# Mutating a nanobody against a Pseudomonas Tsi6 domain protein

The target was a Tsi6 domain-containing protein from Pseudomonas.

Target sequence: MLSDSLRNVNQQIEKTIAAIRDKCIASDEVVVADYLKRYEASLALIGTGSKQKLEASLKGLLNCTRGYLETTSHYDQKFLGEMCETERLIKQLLKDKLL

Starting nanobody, numbered sequentially rather than by an antibody scheme: AVQLQASGGGFVQPGGSLRLSCAASGFTVSLAAMGWFRQAPGKEREFVSAIYGIAAITYYADSVKGRFTISRDNSKNTVYLQMNSLRAEDTATYYCARGQGTFISLIDNADAYDVWGQGTQVTVSS

In silico complex, binder last:
């Protein structure tokens, strides 16, 4: 049903959602809640939406890590590592045109 | 203590409307999957609707699409099910449930929900 590459992105997005949710519980940052919202929306489109909507949604995740790091010096947070890995997989997926 | 209190059931004629409420305590509804299930006598519990996460992504069973609307009010930590155009086959006990950490692919699976409210009865009869 899903390609191996898209299945890998799906699994990583689920891991990232869990880490962002933990950050939301530990802090009350509007920007972190926005990341969580974007990730949830992208997960919901995998396997159910148009290829075009999914691609646009995944592209909307690509700058989340960099955007957060422009506002903090705390670089070793778990949710940042998970977002970075998600972004790496999305870039590879789009480069290989495996959507 | 995590608790869910479902209310708003009653008797209604076919074509009528009811609004169910599920008041939650002990957790934040917007950080969970919140679902409505129903069970008629002699039948298995069936998925009705869910609202998921900060994004408020909504899901509906095919049998209720276009007639039922799930929503929530985060300031009251409460989930709602607006039921319109009710039919006799909608007669059931309605349950709300919480899925913490529930995968979106399991949104319609009762086993993915770990806290259940007391049911509220909906009866649709002439």
């Amino acid at each position: 049903m899903l390609s191996d590459s898209l299945r890998n992105v799906n699994q990583q997005i689920e891991k990232t959602i869990a880490a962002i949710r933990d950050k939301c519980i530990a802090s009350d940052e509007v920007v972190v809640a926005d990341y969580l919202k974007r990730y949830e929306a992208s997960l919901a489109l995998i396997g159910t939406g148009s290829k075009q909507k999914l691609e646009a949604s995944l592209k909307g995740l690509l700058n989340c890590t960099r955007g957060y790091l422009e506002t903090t010096s705390h670089y070793d947070q778990k949710f940042l590592g998970e977002m970075c890995e998600t972004e790496r997989l999305i870039k590879q997926l789009l480069k290989d045109k495996l959507l | 203590a995590v608790q869910l209190q479902a209310s708003g059931g009653g008797f209604v004629q076919p074509g009528g409307s009811l609004r169910l409420s599920c008041a939650a305590s002990g957790f934040t509804v917007s950080l969970a999957a919140m679902g409505w299930f129903r069970q008629a006598p002699g039948k298995e519990r069936e998925f009705v609707s869910a609202i998921y996460g900060i994004a408020a992504i909504t899901y509906y069973a095919d049998s209720v699409k276009g007639r039922f609307t799930i929503s929530r009010d985060n300031s009251k930590n409460t989930v709602y099910l607006q039921m319109n155009s009710l039919r006799a086959e909608d007669t059931a006990t309605y349950y709300c449930a919480r899925g913490q950490g529930t995968f979106i692919s399991l949104i319609d699976n009762a086993d993915a929900y770990d806290v259940w409210g007391q049911g509220t009865q909906v009866t649709v009869s002439s």

All structures and effects on binding described here were predicted by computer, not measured.

## CDR3 and positions outside the contact surface

The first variant combined T102V and N109R in the nanobody's CDR3 loop, where neither Thr102 nor Asn109 had steady contact with the target. The pair was predicted to weaken binding and was dropped. The variant could not be placed reliably on the target, so contacts did not explain the loss.

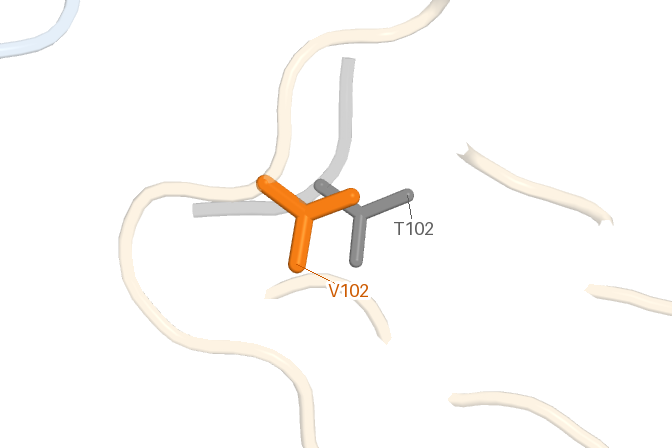
Close-up of T102V, old side chain gray and new one orange, with no target residue (otherwise blue) near enough to draw. The close-ups each come from a single predicted structure, whose polar contacts are dashed; only those that persist from model to model count as bonds in the text.

Next, T102V was paired with A56G, at a CDR2 alanine that also lacked lasting contact. Predicted binding was much weaker than for the starting design, and no dependable bound structure emerged. The shared T102V was a suspect, perhaps through an effect on loop shape, but it was never tested alone.

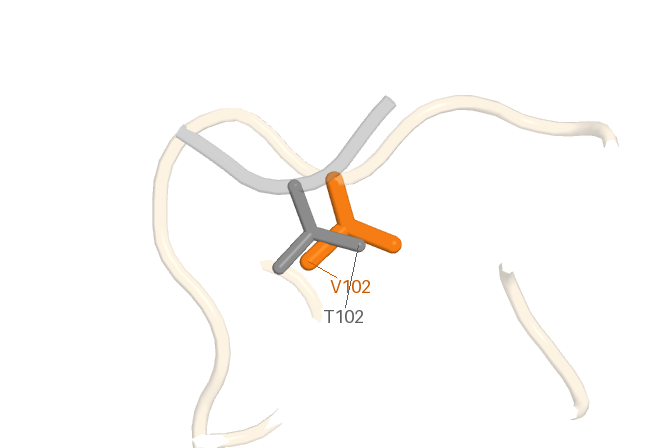
T102V overlaid on the earlier design's pose, with no target residue in drawing range.

F103E, made together with N109R, replaced a phenylalanine that rested against the target's Glu14. This variant was predicted to strengthen binding and became the incumbent, the best design so far, carrying both mutations forward. Glu103 still lay against Glu14, while Arg109 made no steady contact. Two nearby negative charges would ordinarily repel, so the contacts did not account for the gain, and neither mutation could be credited alone.

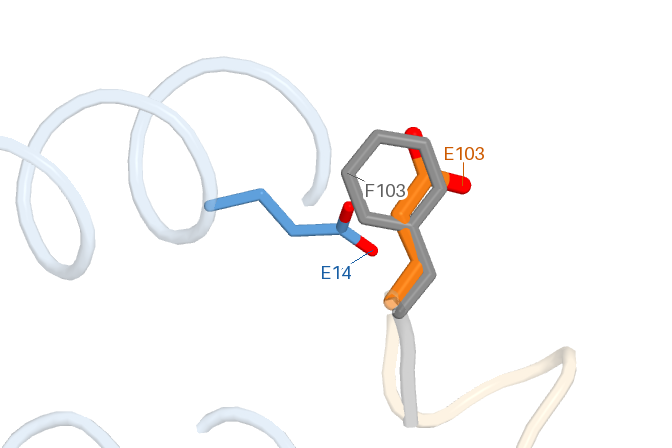
F103E beside the target's Glu14.

## CDR2 around the target's Glu40

Y52K, G53V and A55P changed three residues gathered around the target's Glu40. Tyr52 leaned on it, Gly53 grazed it, and Ala55 formed a backbone hydrogen bond with it while touching the target's Lys37. The combination was predicted to be very harmful, and the binding mode became uncertain. Lysine might seem a good partner for glutamate, but it cost an aromatic surface, while valine and proline both restrict the backbone and may have distorted the loop.

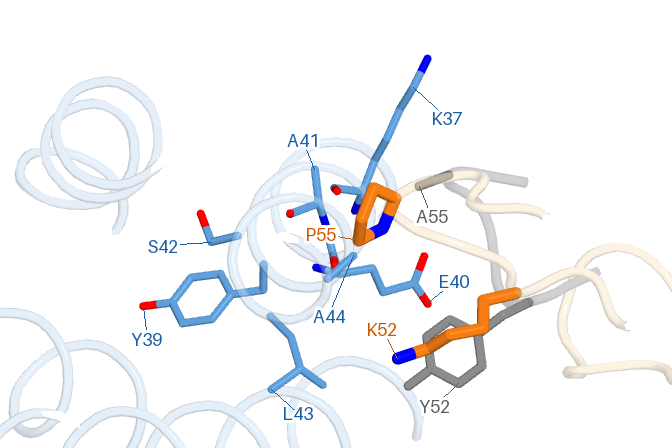
Y52K and A55P on the earlier design's pose, near target residues including Lys37, Glu40 and Ala44.

The same three residues around Glu40 were then changed by Y52Q, G53Y and A55R. Predicted binding was far weaker than the incumbent's, with no trustworthy placement. Proline was therefore not required for a loss here. Both variants removed the Tyr52 ring and enlarged two small residues, which suggested that this turn had little spare room.

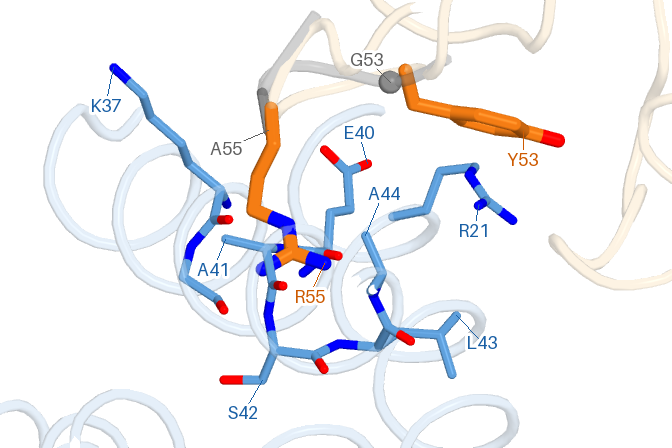
G53Y and A55R on the earlier design's pose, with target residues including Arg21, Lys37 and Glu40.

## CDR3 along the target's Glu14 to Asp22

G101Y, E103Y and I104M were introduced together. Gly101 only brushed the target's Arg21, Glu103 sat against its Glu14, and Ile104 touched its Leu43 and Ala44. Predicted binding was stronger, and all three mutations passed into the new incumbent.

Tyr101 lay against the target's Ala18 and Asp22 and formed a hydrogen bond with Asp22. Tyr103 kept the Glu14 contact without the like charge. Met104 retained Leu43 and Ala44 and added a backbone hydrogen bond with Glu14. Elsewhere, the target's Arg21 gained a hydrogen bond with the nanobody's Tyr52 and a backbone hydrogen bond with its Gln100. Broader contact and relief of repulsion were plausible reasons for the gain, though the contributions could not be separated.

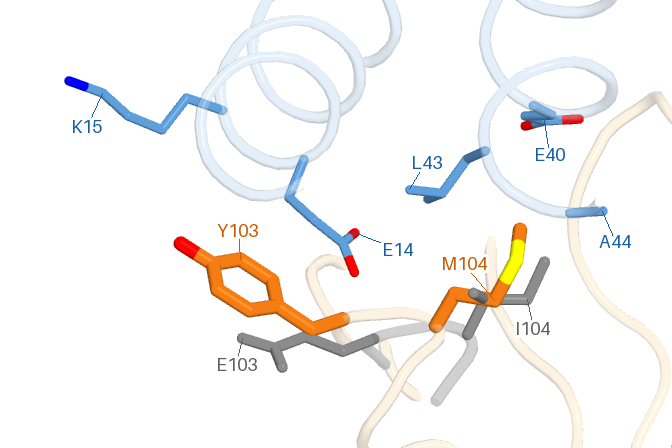
I104M and E103Y among the target's Glu14, Lys15, Glu40, Leu43 and Ala44.

## CDR2 and CDR3 along the target's Ala33 to Ala44

I54F and M104V altered two hydrophobic contacts. Ile54 nestled against the target's Ala33, Leu36 and Lys37, with a backbone hydrogen bond to Glu40, while Met104 linked the target's Glu14, Leu43 and Ala44. The mutations were predicted to weaken binding greatly, leaving no reliable model of the complex. Both replacements were hydrophobic, so shape probably mattered: phenylalanine may have been too bulky, or valine too short.

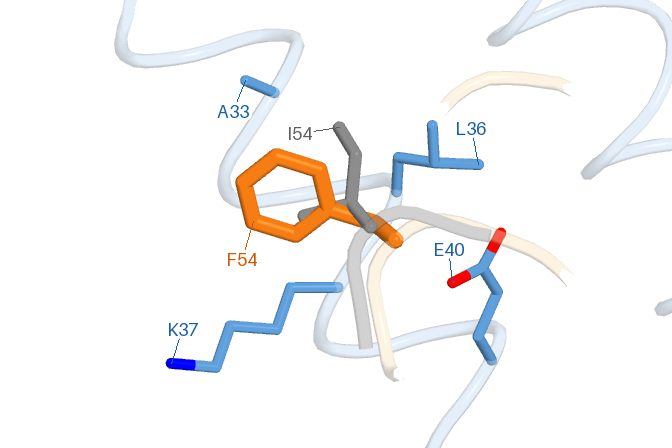
I54F with the target's Ala33, Leu36, Lys37 and Glu40.

Another variant, G53R with I54E, replaced that same isoleucine and the neighboring glycine, which lightly touched the target's Arg21 and Glu40. It was predicted to be very harmful, and its position on the target was unresolved. Glutamate could in principle pair with the target's Lys37, but burying a charge beside Ala33 and Leu36 would probably be costly, and arginine may have crowded the turn.

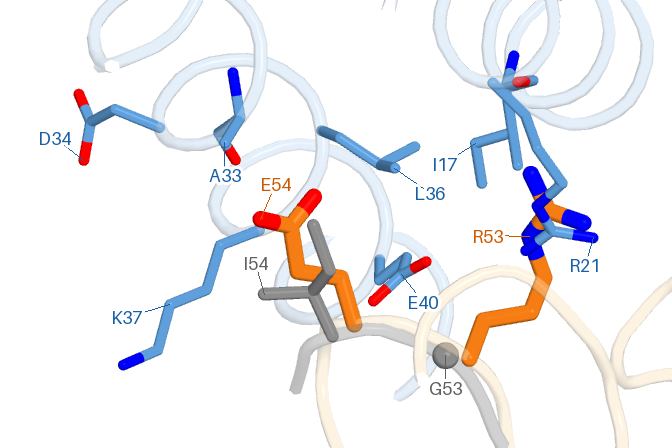
I54E and G53R on the earlier design's pose, near target residues including Arg21, Leu36, Lys37 and Glu40.

I57W and Y103H changed one residue in each loop. Ile57 had rested on the target's Glu40 and Ala44, and Tyr103 on its Glu14. Predicted binding was much weaker, and no convincing complex was obtained. Tryptophan may have been too large to sit against the helix, although the smaller, more polar ring at 103 could also have contributed.

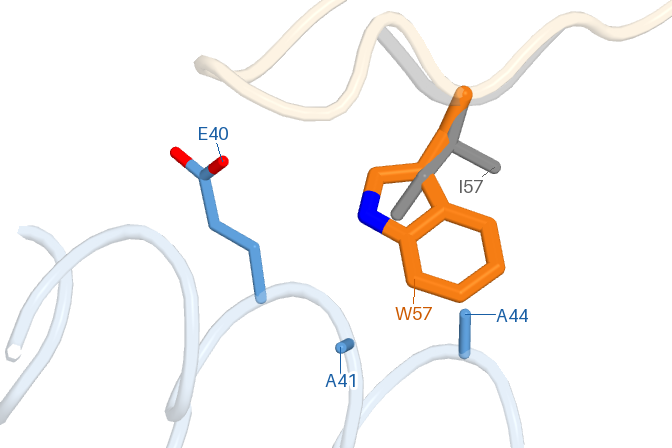
I57W on the earlier design's pose, beside the target's Glu40, Ala41 and Ala44.

## CDR3 and CDR1 around the target's Glu14 and Arg21

Y101G, Y103L and M104F replaced the tyrosine on the target's Ala18 and Asp22, the tyrosine on Glu14, and the methionine on Leu43 and Ala44. Together they were predicted to weaken binding sharply. Gly101 merely skimmed the target's Arg21, and the nanobody's Gln100 lost its backbone hydrogen bond with that arginine. Leu103 still touched Glu14, while Phe104 kept Leu43 and the backbone bond with Glu14 but lost Ala44. Removing Tyr101 was the most visible change and a likely contributor, though it was not isolated.

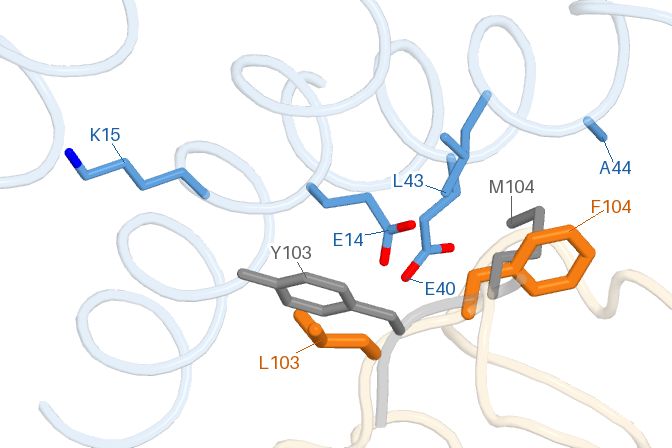
M104F and Y103L with the target's Glu14, Lys15, Glu40, Leu43 and Ala44.

L31R, M104I and D108Q brought in CDR1, where Leu31 lay against the target's Arg21, Cys24 and Ile25 and shared a backbone hydrogen bond with Arg21. Met104 covered the target's Leu43 and Ala44, whereas Asp108 had no steady partner. This set was predicted to be very harmful and gave no dependable binding mode. One likely problem was placing a positive charge beside Arg21, on a surface that was otherwise largely nonpolar.

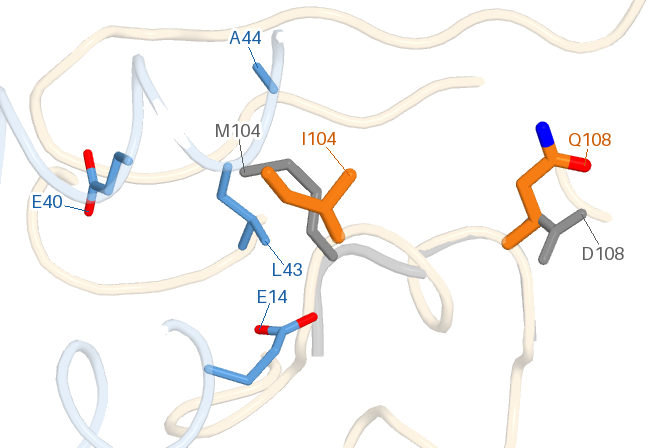
M104I and D108Q on the earlier design's pose, with the target's Glu14, Glu40, Leu43 and Ala44.

Y101E, Y103H and S105Y exchanged the tyrosines facing the target's Asp22 and Glu14, along with a serine in faint contact with Glu14. Against the incumbent, predicted binding was far weaker, and the bound arrangement was unclear. Glutamate at 101 would have lost the ring's packing and might have been repelled by Asp22. A new tyrosine at 105 evidently did not make up for the two removed.

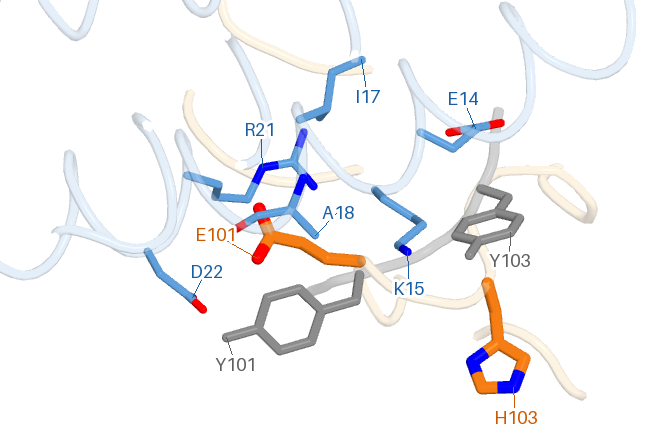
Y101E and Y103H on the earlier design's pose, near target residues including Glu14, Ala18, Arg21 and Asp22.

L31A shortened the leucine on the target's Arg21, Cys24 and Ile25, while Y103W enlarged the ring on its Glu14. The pair was predicted to weaken binding severely, and the nanobody could not be positioned with confidence. Alanine probably could not fill the space left by leucine, and tryptophan may have fitted less well than tyrosine.

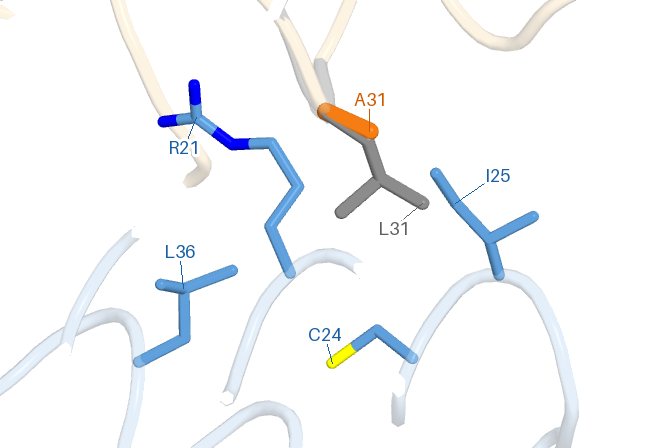
L31A on the earlier design's pose, with the target's Arg21, Cys24, Ile25 and Leu36.

G99L, Y103H and M104I changed a glycine with no steady contact, the tyrosine on the target's Glu14, and the methionine on its Leu43 and Ala44. Predicted binding was much weaker. Leu99 found no partner, His103 touched Glu14 and gained a hydrogen bond with it, and Ile104 kept Leu43 and Ala44 but lost the backbone bond with Glu14.

The changes also spread: the nanobody's Tyr52 and Gln100 lost their hydrogen bonds with the target's Arg21, and Tyr101 no longer rested on the target's Ala18. This suggested a shift of the loop that cost more than one new hydrogen bond could repay.

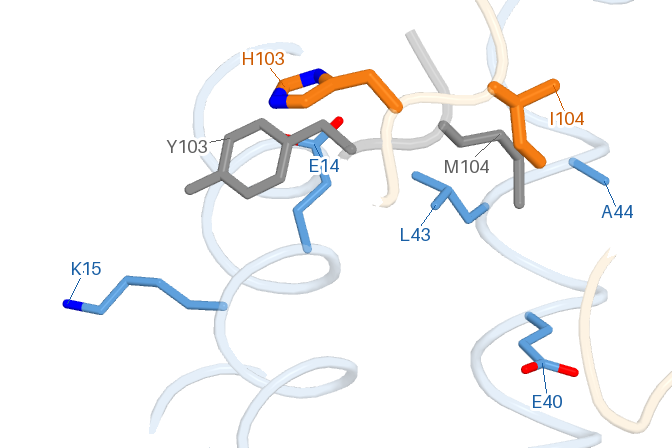
M104I and Y103H among the target's Glu14, Lys15, Glu40, Leu43 and Ala44.

Y101H, Y103R and M104L again replaced the residues on the target's Ala18 and Asp22, on Glu14, and on Leu43 and Ala44. The combination was predicted to be very harmful, with no reliable structure to inspect. Arginine offered a charge complementary to Glu14, but any benefit may have been outweighed by the loss of both tyrosines or by the branched side chain at 104.

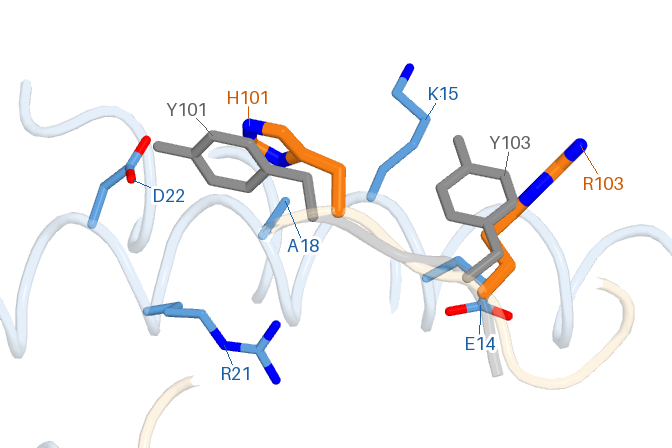
Y101H and Y103R on the earlier design's pose, with the target's Glu14, Lys15, Ala18, Arg21 and Asp22.

## The nanobody's Ile54 and its surroundings

I54F was combined with G99D. Ile54 occupied the patch formed by the target's Ala33, Leu36 and Lys37, while Gly99 made no lasting contact. These mutations were predicted to weaken binding greatly, and no clear binding mode was found. Both variants containing Phe54 had now fared badly, consistent with a poor fit for the ring, although replacing Gly99 could itself have disturbed CDR3.

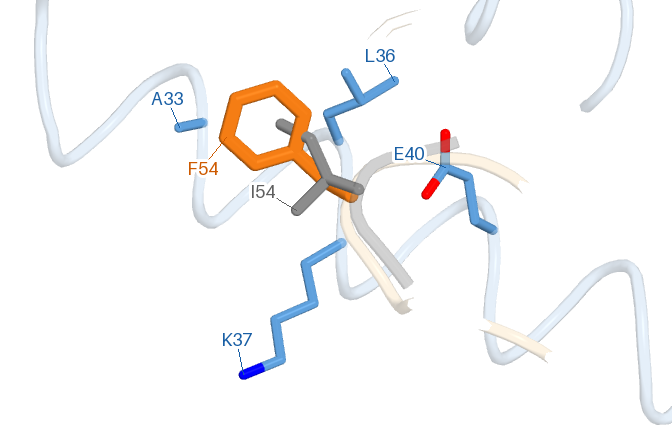
I54F beside the target's Ala33, Leu36, Lys37 and Glu40.

G53R and I54H changed the glycine bordering the target's Arg21 and Glu40 and the isoleucine on that same patch. Predicted binding was far weaker than the incumbent's, and the placement was again unreliable. Arginine may have crowded the turn or been repelled by Arg21, and the flat, polar histidine was probably a poor substitute for isoleucine.

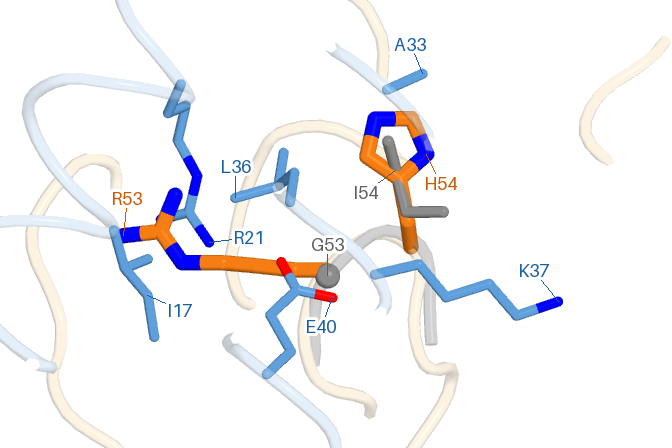
I54H and G53R on the earlier design's pose, near target residues including Arg21, Ala33, Leu36 and Glu40.

## The whole interface

The best design was the incumbent established by G101Y, E103Y and I104M. It differed from the start by G101Y, F103Y, I104M and N109R, and its predicted binding was much stronger, although the modelled interface was only moderately confident.

Final sequence: AVQLQASGGGFVQPGGSLRLSCAASGFTVSLAAMGWFRQAPGKEREFVSAIYGIAAITYYADSVKGRFTISRDNSKNTVYLQMNSLRAEDTATYYCARGQYTYMSLIDRADAYDVWGQGTQVTVSS

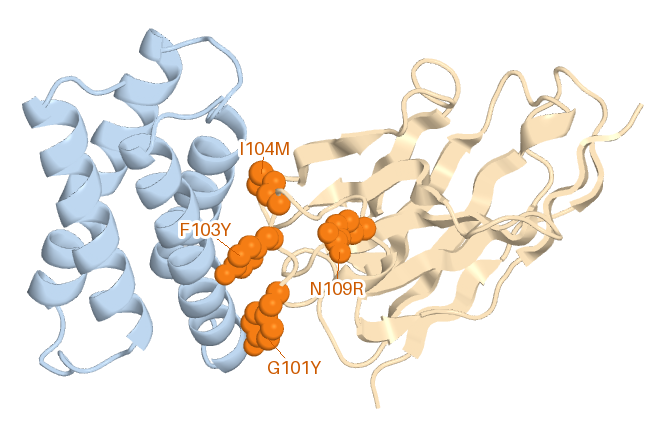
The final complex, with the target pale blue, the nanobody pale orange and side chains that differ from the start as orange spheres.

The predictions favored a binder that met this target's charged helices with uncharged side chains and hydrogen bonds. In CDR3, that meant Tyr101 on the target's Ala18 and Asp22, Tyr103 on its Glu14, and a flexible, hydrophobic Met104 on its Leu43 and Ala44. Aliphatic residues carried much of the rest: Leu31 on the target's Arg21, Cys24 and Ile25, Ile54 on its Ala33, Leu36 and Lys37, and Ile57 on its Glu40 and Ala44. Tyr52 bridged the target's Arg21 and Glu40, and backbone hydrogen bonds tied binder positions 31 and 100 to Arg21, 54 and 55 to Glu40, and 104 to Glu14.

The predictions disfavored variants that enlarged the binder's Gly53, Ala55 or Gly99, put rings or charges in place of its aliphatic contacts, or replaced its interface tyrosines, even with a charge opposite to the target's. Because every variant carried several mutations, these preferences applied more firmly to combinations than to any single residue.